# Nanobody variants against a bacterial SMI1/KNR4 family protein

Target, a bacterial SMI1/KNR4 family protein: MNKVELKQLLISSGVPKDLFSLDGGLPNESLCLNNADGIWEVYYSERGMKSQLQKFTSEEEACNYFYKNVLELLS

Starting nanobody, numbered sequentially along its chain: QLQLVETGGGLVKPGGSLRLSCVVSGFPVEDLQMAWVRQAPGKELEWVSTIIPKKGKTYYEDSVRGRFTISTDNAKNTLYLQMSSLKPEDTAVYYCARLSLLLDYYWGGPYPWGQGTQVTVSS

All structures and changes in binding described here are predicted, not measured.

## Thr50→Ser

Binder Thr50, in CDR2, hydrogen-bonds to the backbone of target Gly14 and rests against Pro16. Modelled in complex, the serine variant seemingly binds no differently from the starting design, which remains the reference, the best design so far. Serine loses the proline contact but keeps the hydrogen bond, suggesting that threonine's methyl group is dispensable.

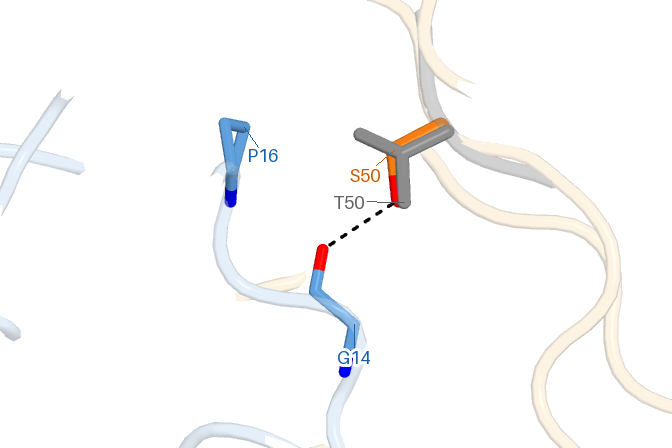
Thr50→Ser, with the old side chain gray, the new one orange, and target Gly14 and Pro16 blue. Dashes in these pictures mark polar contacts in a single prediction; the text counts only contacts that most of the models share.

## Leu99→Gly/Trp107→Gly

In the binder's CDR3, Leu99 contacts target Gly14 and Leu74, while Trp107 covers target Met1, Leu9 and Tyr67. Per the model, two glycines here probably impair recognition. No reliable binding geometry emerges, perhaps because the loop loses nonpolar surface and gains flexibility.

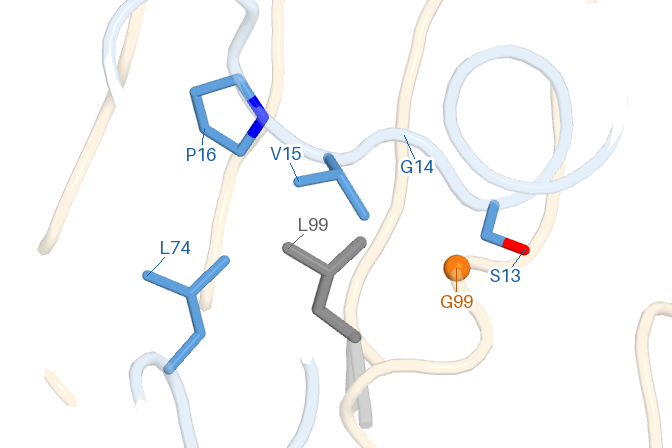
Leu99→Gly beside target Gly14, Val15 and Leu74.

## Asp104→Lys

Binder Asp104, in CDR3, only grazes target Tyr67 and Leu71. With lysine here, the complex is predicted to form far more readily, and this variant becomes the reference. Lys104 lies against target Leu71. Its long methylene chain probably suits that nonpolar helix surface better than a short carboxylate, which is costly to strip of water.

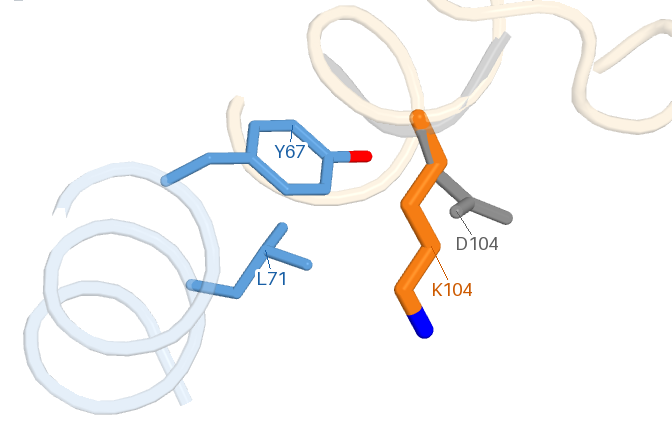
Asp104→Lys beside target Tyr67 and Leu71.

## Lys55→Arg/Ser100→Glu

Binder Lys55, in CDR2, brushes target Leu19 and Glu29; Ser100, in CDR3, contacts target Leu74. If tested, this pair is expected to come out level with the reference, which stands. Arg55 settles against target Leu19, and Glu100 spans target Leu74 and Ser75, but the added contact brings no evident benefit.

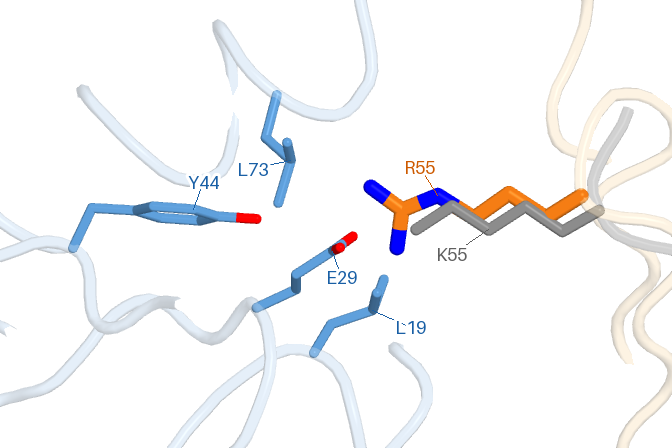
Lys55→Arg near target Leu19, Glu29 and Tyr44.

## Arg98→Leu/Leu103→Phe

In the binder's CDR3, Arg98 skims target Leu74 and Ser75, while Leu103 nestles among target Leu9, Ser13, Tyr67, Val70 and Leu71. The variant's predicted affinity is far lower than the reference's.

The binder shifts: Phe103 retains only target Tyr67, Leu98 has no lasting partner, and binder Tyr59 loses its hydrogen bond to target Asp18. The rigid ring may fit poorly between the helices, although losing the arginine could also reshape the loop.

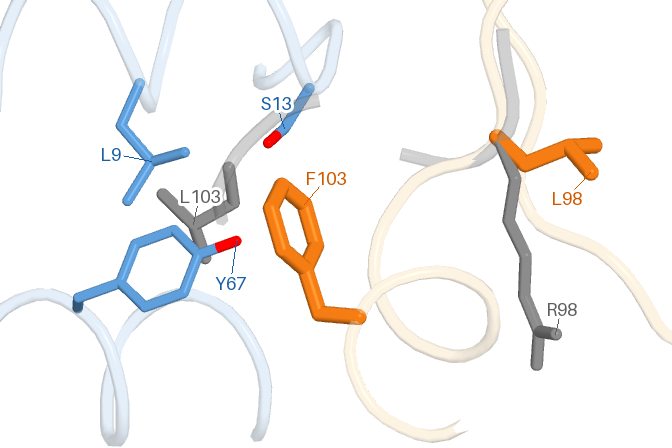
Arg98→Leu/Leu103→Phe in superposed binders, with target Leu9, Ser13 and Tyr67.

## Leu99→Gly/Trp107→Tyr

Binder Leu99 now touches target Val15 and Leu74, and Trp107 still covers target Met1, Leu9 and Tyr67. Per the model, these edits probably lower affinity sharply. The variant cannot be placed with confidence, so a smaller aromatic ring at 107 seems insufficient when the side chain at 99 is also gone.

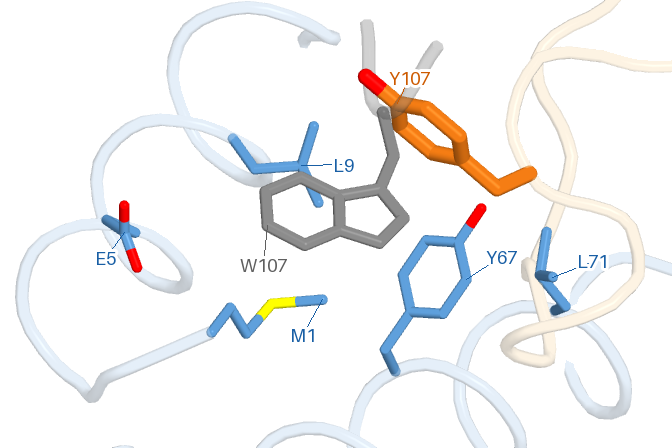
Trp107→Tyr overlaid on the reference, with target Met1, Leu9 and Tyr67.

## Leu99→Trp/Leu103→His

Binder Leu99 meets target Val15 and Leu74, and Leu103 fills the pocket between target Leu9 and Tyr67. Modelled with the target, this variant is seemingly a much weaker binder. Its orientation is uncertain. Tryptophan may crowd one site, and histidine may be too polar for the other.

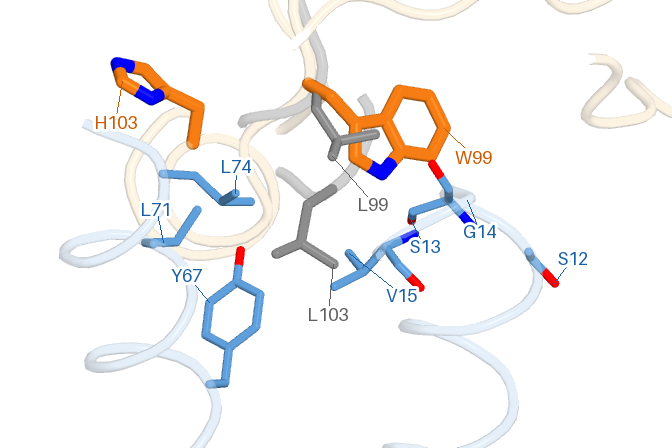
Leu99→Trp/Leu103→His overlaid on the reference, with target Val15, Tyr67 and Leu74.

## Thr50→Asn/Trp107→Val

Binder Thr50 bonds to the backbone of target Gly14, and Trp107 spreads over the patch around target Leu9. The model suggests that this pair severely impairs recognition. No dependable complex results. Asparagine may miss the hydroxyl's bonding geometry, while valine offers much less surface than an indole.

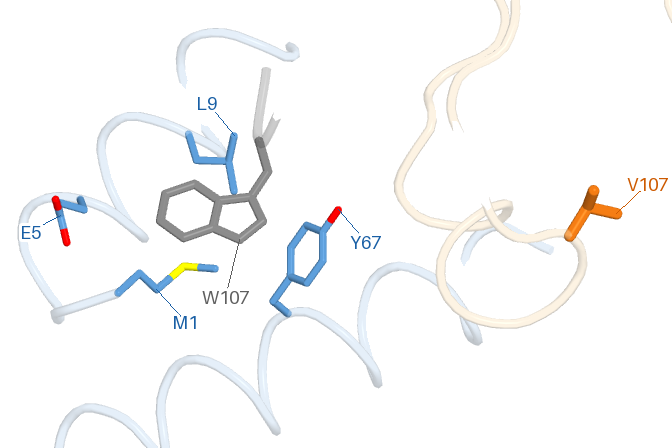
Trp107→Val overlaid on the reference, with target Met1, Leu9 and Tyr67.

## Lys55→Arg/Tyr111→Pro

Binder Lys55 lightly touches target Leu19 and Glu29, whereas Tyr111, in CDR3, has no persistent target contact. With both edits, the complex is expected to form more readily, making this variant the reference.

Arg55 leans on target Leu19, and Pro111 stays off the interface. Since Arg55 brings no gain when paired with Glu100, proline may help by restraining the loop, but the contacts do not settle this.

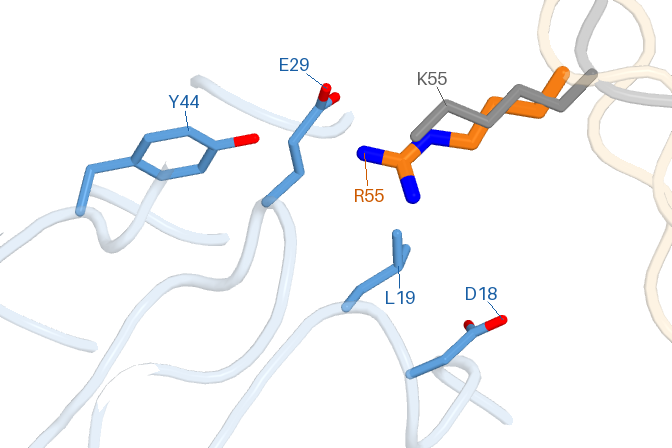
Lys55→Arg with target Asp18, Leu19, Glu29 and Tyr44.

## Arg55→Lys/Leu103→Ser

Binder Arg55 contacts target Leu19, and the pocket around binder Leu103 now includes target Leu10. If tested, this variant should fall far behind the reference. The model finds no convincing placement. Earlier references dock with Lys55, so the likelier cause is a small, polar serine leaving the hydrophobic pocket unfilled.

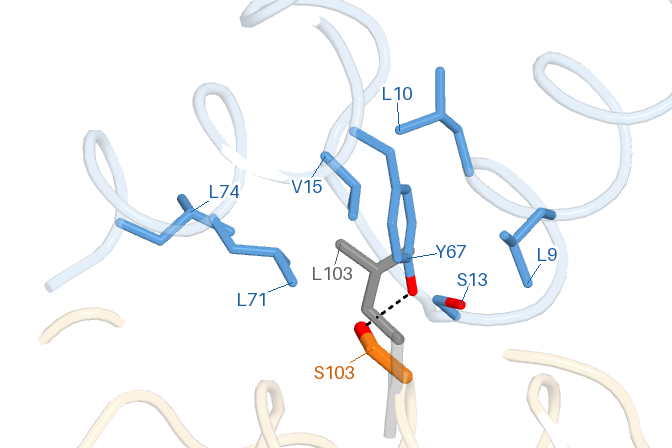
Leu103→Ser among target Leu9, Leu10, Tyr67 and Leu71.

## Trp107→Gly

Binder Trp107 lies across target Met1, Glu5, Leu9 and Tyr67. With glycine, predicted affinity is lower than the reference's. Gly107 scarcely reaches target Leu9 and Tyr67, and the contacts of binder Leu99 and Leu103 rearrange. This lone edit shows that the indole contributes, probably by burying nonpolar surface, although the binder still docks without it.

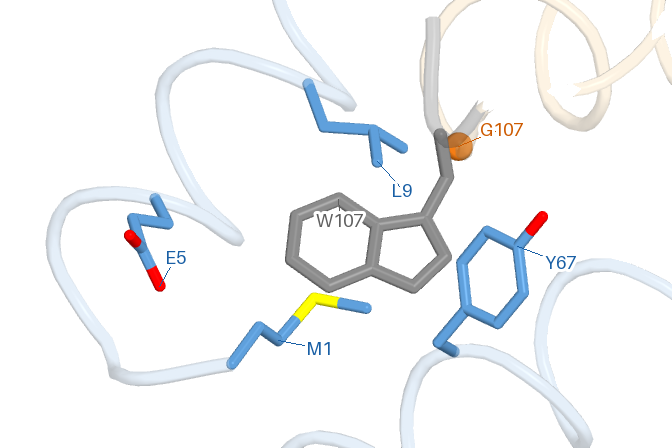
Trp107→Gly beside target Met1, Glu5, Leu9 and Tyr67.

## Arg98→Lys/Leu102→Gln

Binder Arg98 just reaches target Leu74 and Ser75, and Leu102, also in CDR3, rests on target Ser13. Per the model, these edits probably reduce affinity greatly.

The binder docks differently, with Lys98 grazing target Ser13. Gln102 touches target Ser12 and Ser13 and hydrogen-bonds to the Ser12 backbone. That bond apparently cannot repay the loss of the original arrangement, which Arg98 may help support.

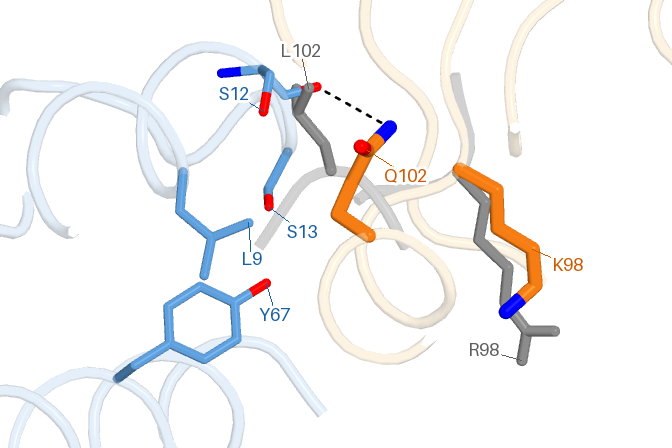
Arg98→Lys/Leu102→Gln in superposed binders, with target Ser12 and Ser13.

## Thr50→Tyr/Ser100→Phe

Binder Thr50 sits against target Gly14 and Pro16, while Ser100 now only skirts target Leu71 and Leu74. In the modelled complex, the doubly aromatic variant appears a far weaker binder. Its position is unresolved, plausibly because one or both rings exceed the available space.

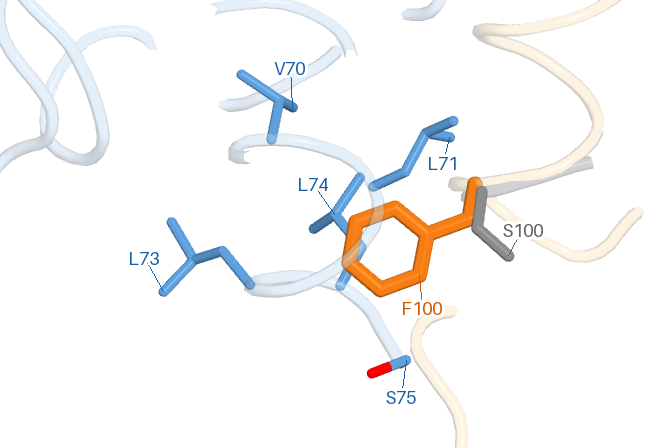
Ser100→Phe overlaid on the reference, with target Leu71, Leu74 and Ser75.

## Leu102→Ile

Binder Leu102 touches only target Ser13. Per the model, isoleucine probably leaves recognition intact, and the reference keeps leucine. Ile102 makes the same contact, suggesting that the position of the branch matters little here.

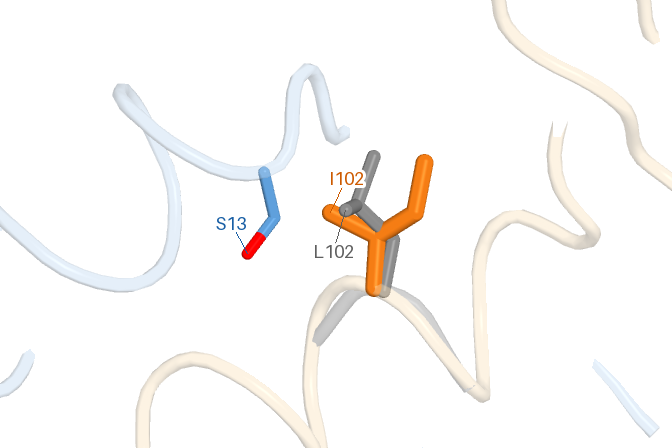
Leu102→Ile beside target Ser13.

## Ser100→Glu/Lys104→Met

Binder Ser100 has marginal contact with target Leu71 and Leu74, and Lys104 lies on target Leu71. If the binder takes both edits, the complex is predicted to form more readily, and the variant becomes the reference.

Glu100 engages target Leu74 and Ser75, while Met104 keeps the Leu71 contact. Elsewhere, binder Arg55 gains a hydrogen bond to target Tyr44, and binder Leu103 reaches target Val15. Methionine plausibly supplies lysine's reach without placing a charge beside leucine, though neither edit is tested alone.

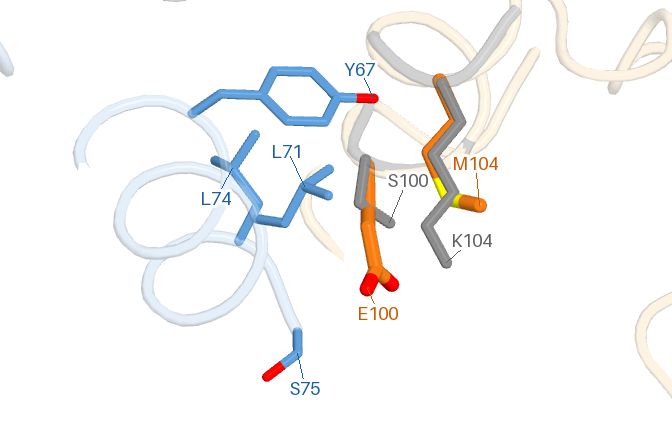
Ser100→Glu/Lys104→Met with target Leu71, Leu74 and Ser75.

## Tyr59→His/Tyr106→Ile

Binder Tyr59, in CDR2, contacts target Pro16 and Asp18, hydrogen-bonding to the latter. Tyr106, in CDR3, covers target Leu9, Ser12 and Ser13. In a test, this variant is expected to trail the reference by a wide margin.

Ile106 keeps the same partners, but His59 retains only target Pro16. Binder Arg55 loses its hydrogen bonds to target Tyr44 and the Glu29 backbone, and binder Leu103 parts from target Leu10. Histidine may be too short to sustain the polar network, though isoleucine could share responsibility.

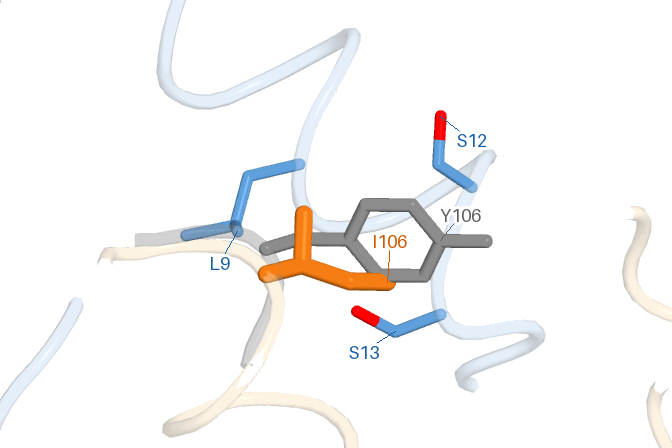
Tyr106→Ile beside target Leu9, Ser12 and Ser13.

## Thr50→Tyr/Arg98→Tyr

Binder Thr50 holds the backbone of target Gly14, and Arg98 borders target Leu74 and Ser75. With two tyrosines, computed affinity is far below the reference's. No trustworthy arrangement appears. Both variants carrying Tyr50 fare badly, consistent with crowding at the target loop, but neither isolates that edit.

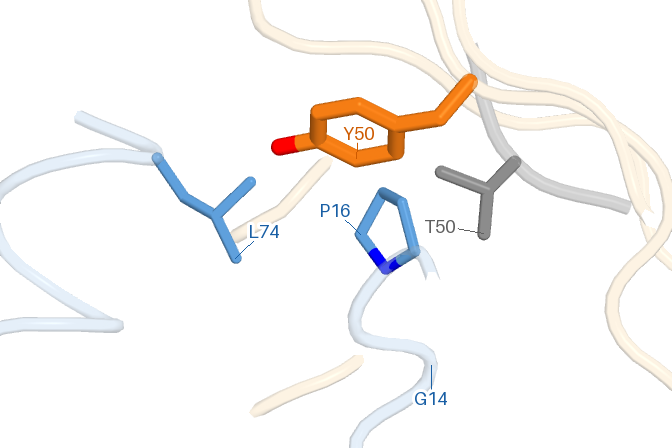
Thr50→Tyr with target Gly14, Pro16 and Leu74.

## Gln33→Tyr/Leu103→Gln

Binder Gln33, in CDR1, touches target Leu74, while Leu103 is enclosed by target Leu9, Leu10, Ser13, Val15, Tyr67, Val70 and Leu71. Per the model, this pair probably causes a large drop in affinity. The binding mode is undefined. Burying an amide in a largely nonpolar pocket is a likely penalty, and tyrosine's bulk may add to it.

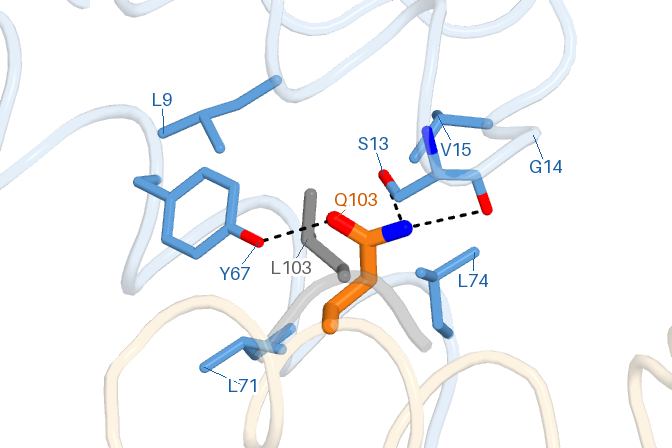
Leu103→Gln among target Leu9, Val15, Tyr67 and Leu71.

## Lys55→Arg/Ser100→Glu/Asp104→Met/Tyr111→Pro

These accumulated edits give the best design of the series, predicted to bind far better than the start through a confidently modelled interface.

Final nanobody: QLQLVETGGGLVKPGGSLRLSCVVSGFPVEDLQMAWVRQAPGKELEWVSTIIPKRGKTYYEDSVRGRFTISTDNAKNTLYLQMSSLKPEDTAVYYCARLELLLMYYWGGPPPWGQGTQVTVSS

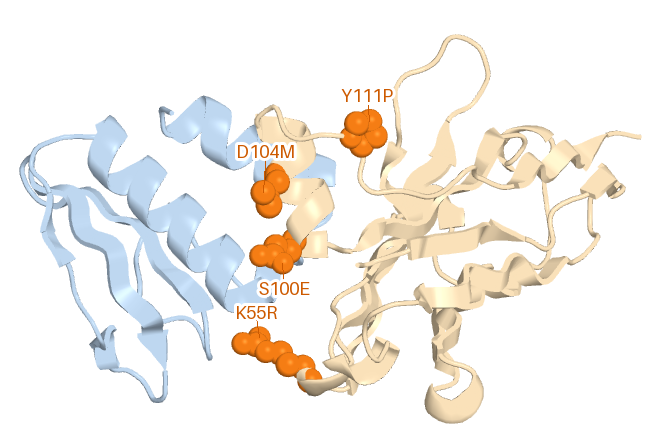
The whole final complex, with the target pale blue, the binder pale orange, and side chains that differ from the start as orange spheres.

## What this target wants from a binder

The predictions favor a largely hydrophobic CDR3 face against the target's helices. At its center, binder Leu103 fills the pocket, flanked by Leu99, Tyr106 and the broad ring of Trp107. Position 104 does better with a long side chain against target Leu71 than with aspartate, while 102 accepts leucine or isoleucine.

In the binder's CDR2, they favor a small hydroxyl residue at 50 for the backbone of target Gly14, with Tyr59 hydrogen-bonding and Lys57 forming a salt bridge to target Asp18. Binder Arg55, Glu100 and Pro111 belong to the preferred combination, although their separate contributions are unknown.

The predictions argue against glycine at 107. On the evidence of paired edits only, they also disfavor polar or aromatic residues at 103, glycine or tryptophan at 99, larger residues at 50, replacing Tyr59 and Tyr106 together, and replacing Arg98, despite its slight contact with the target.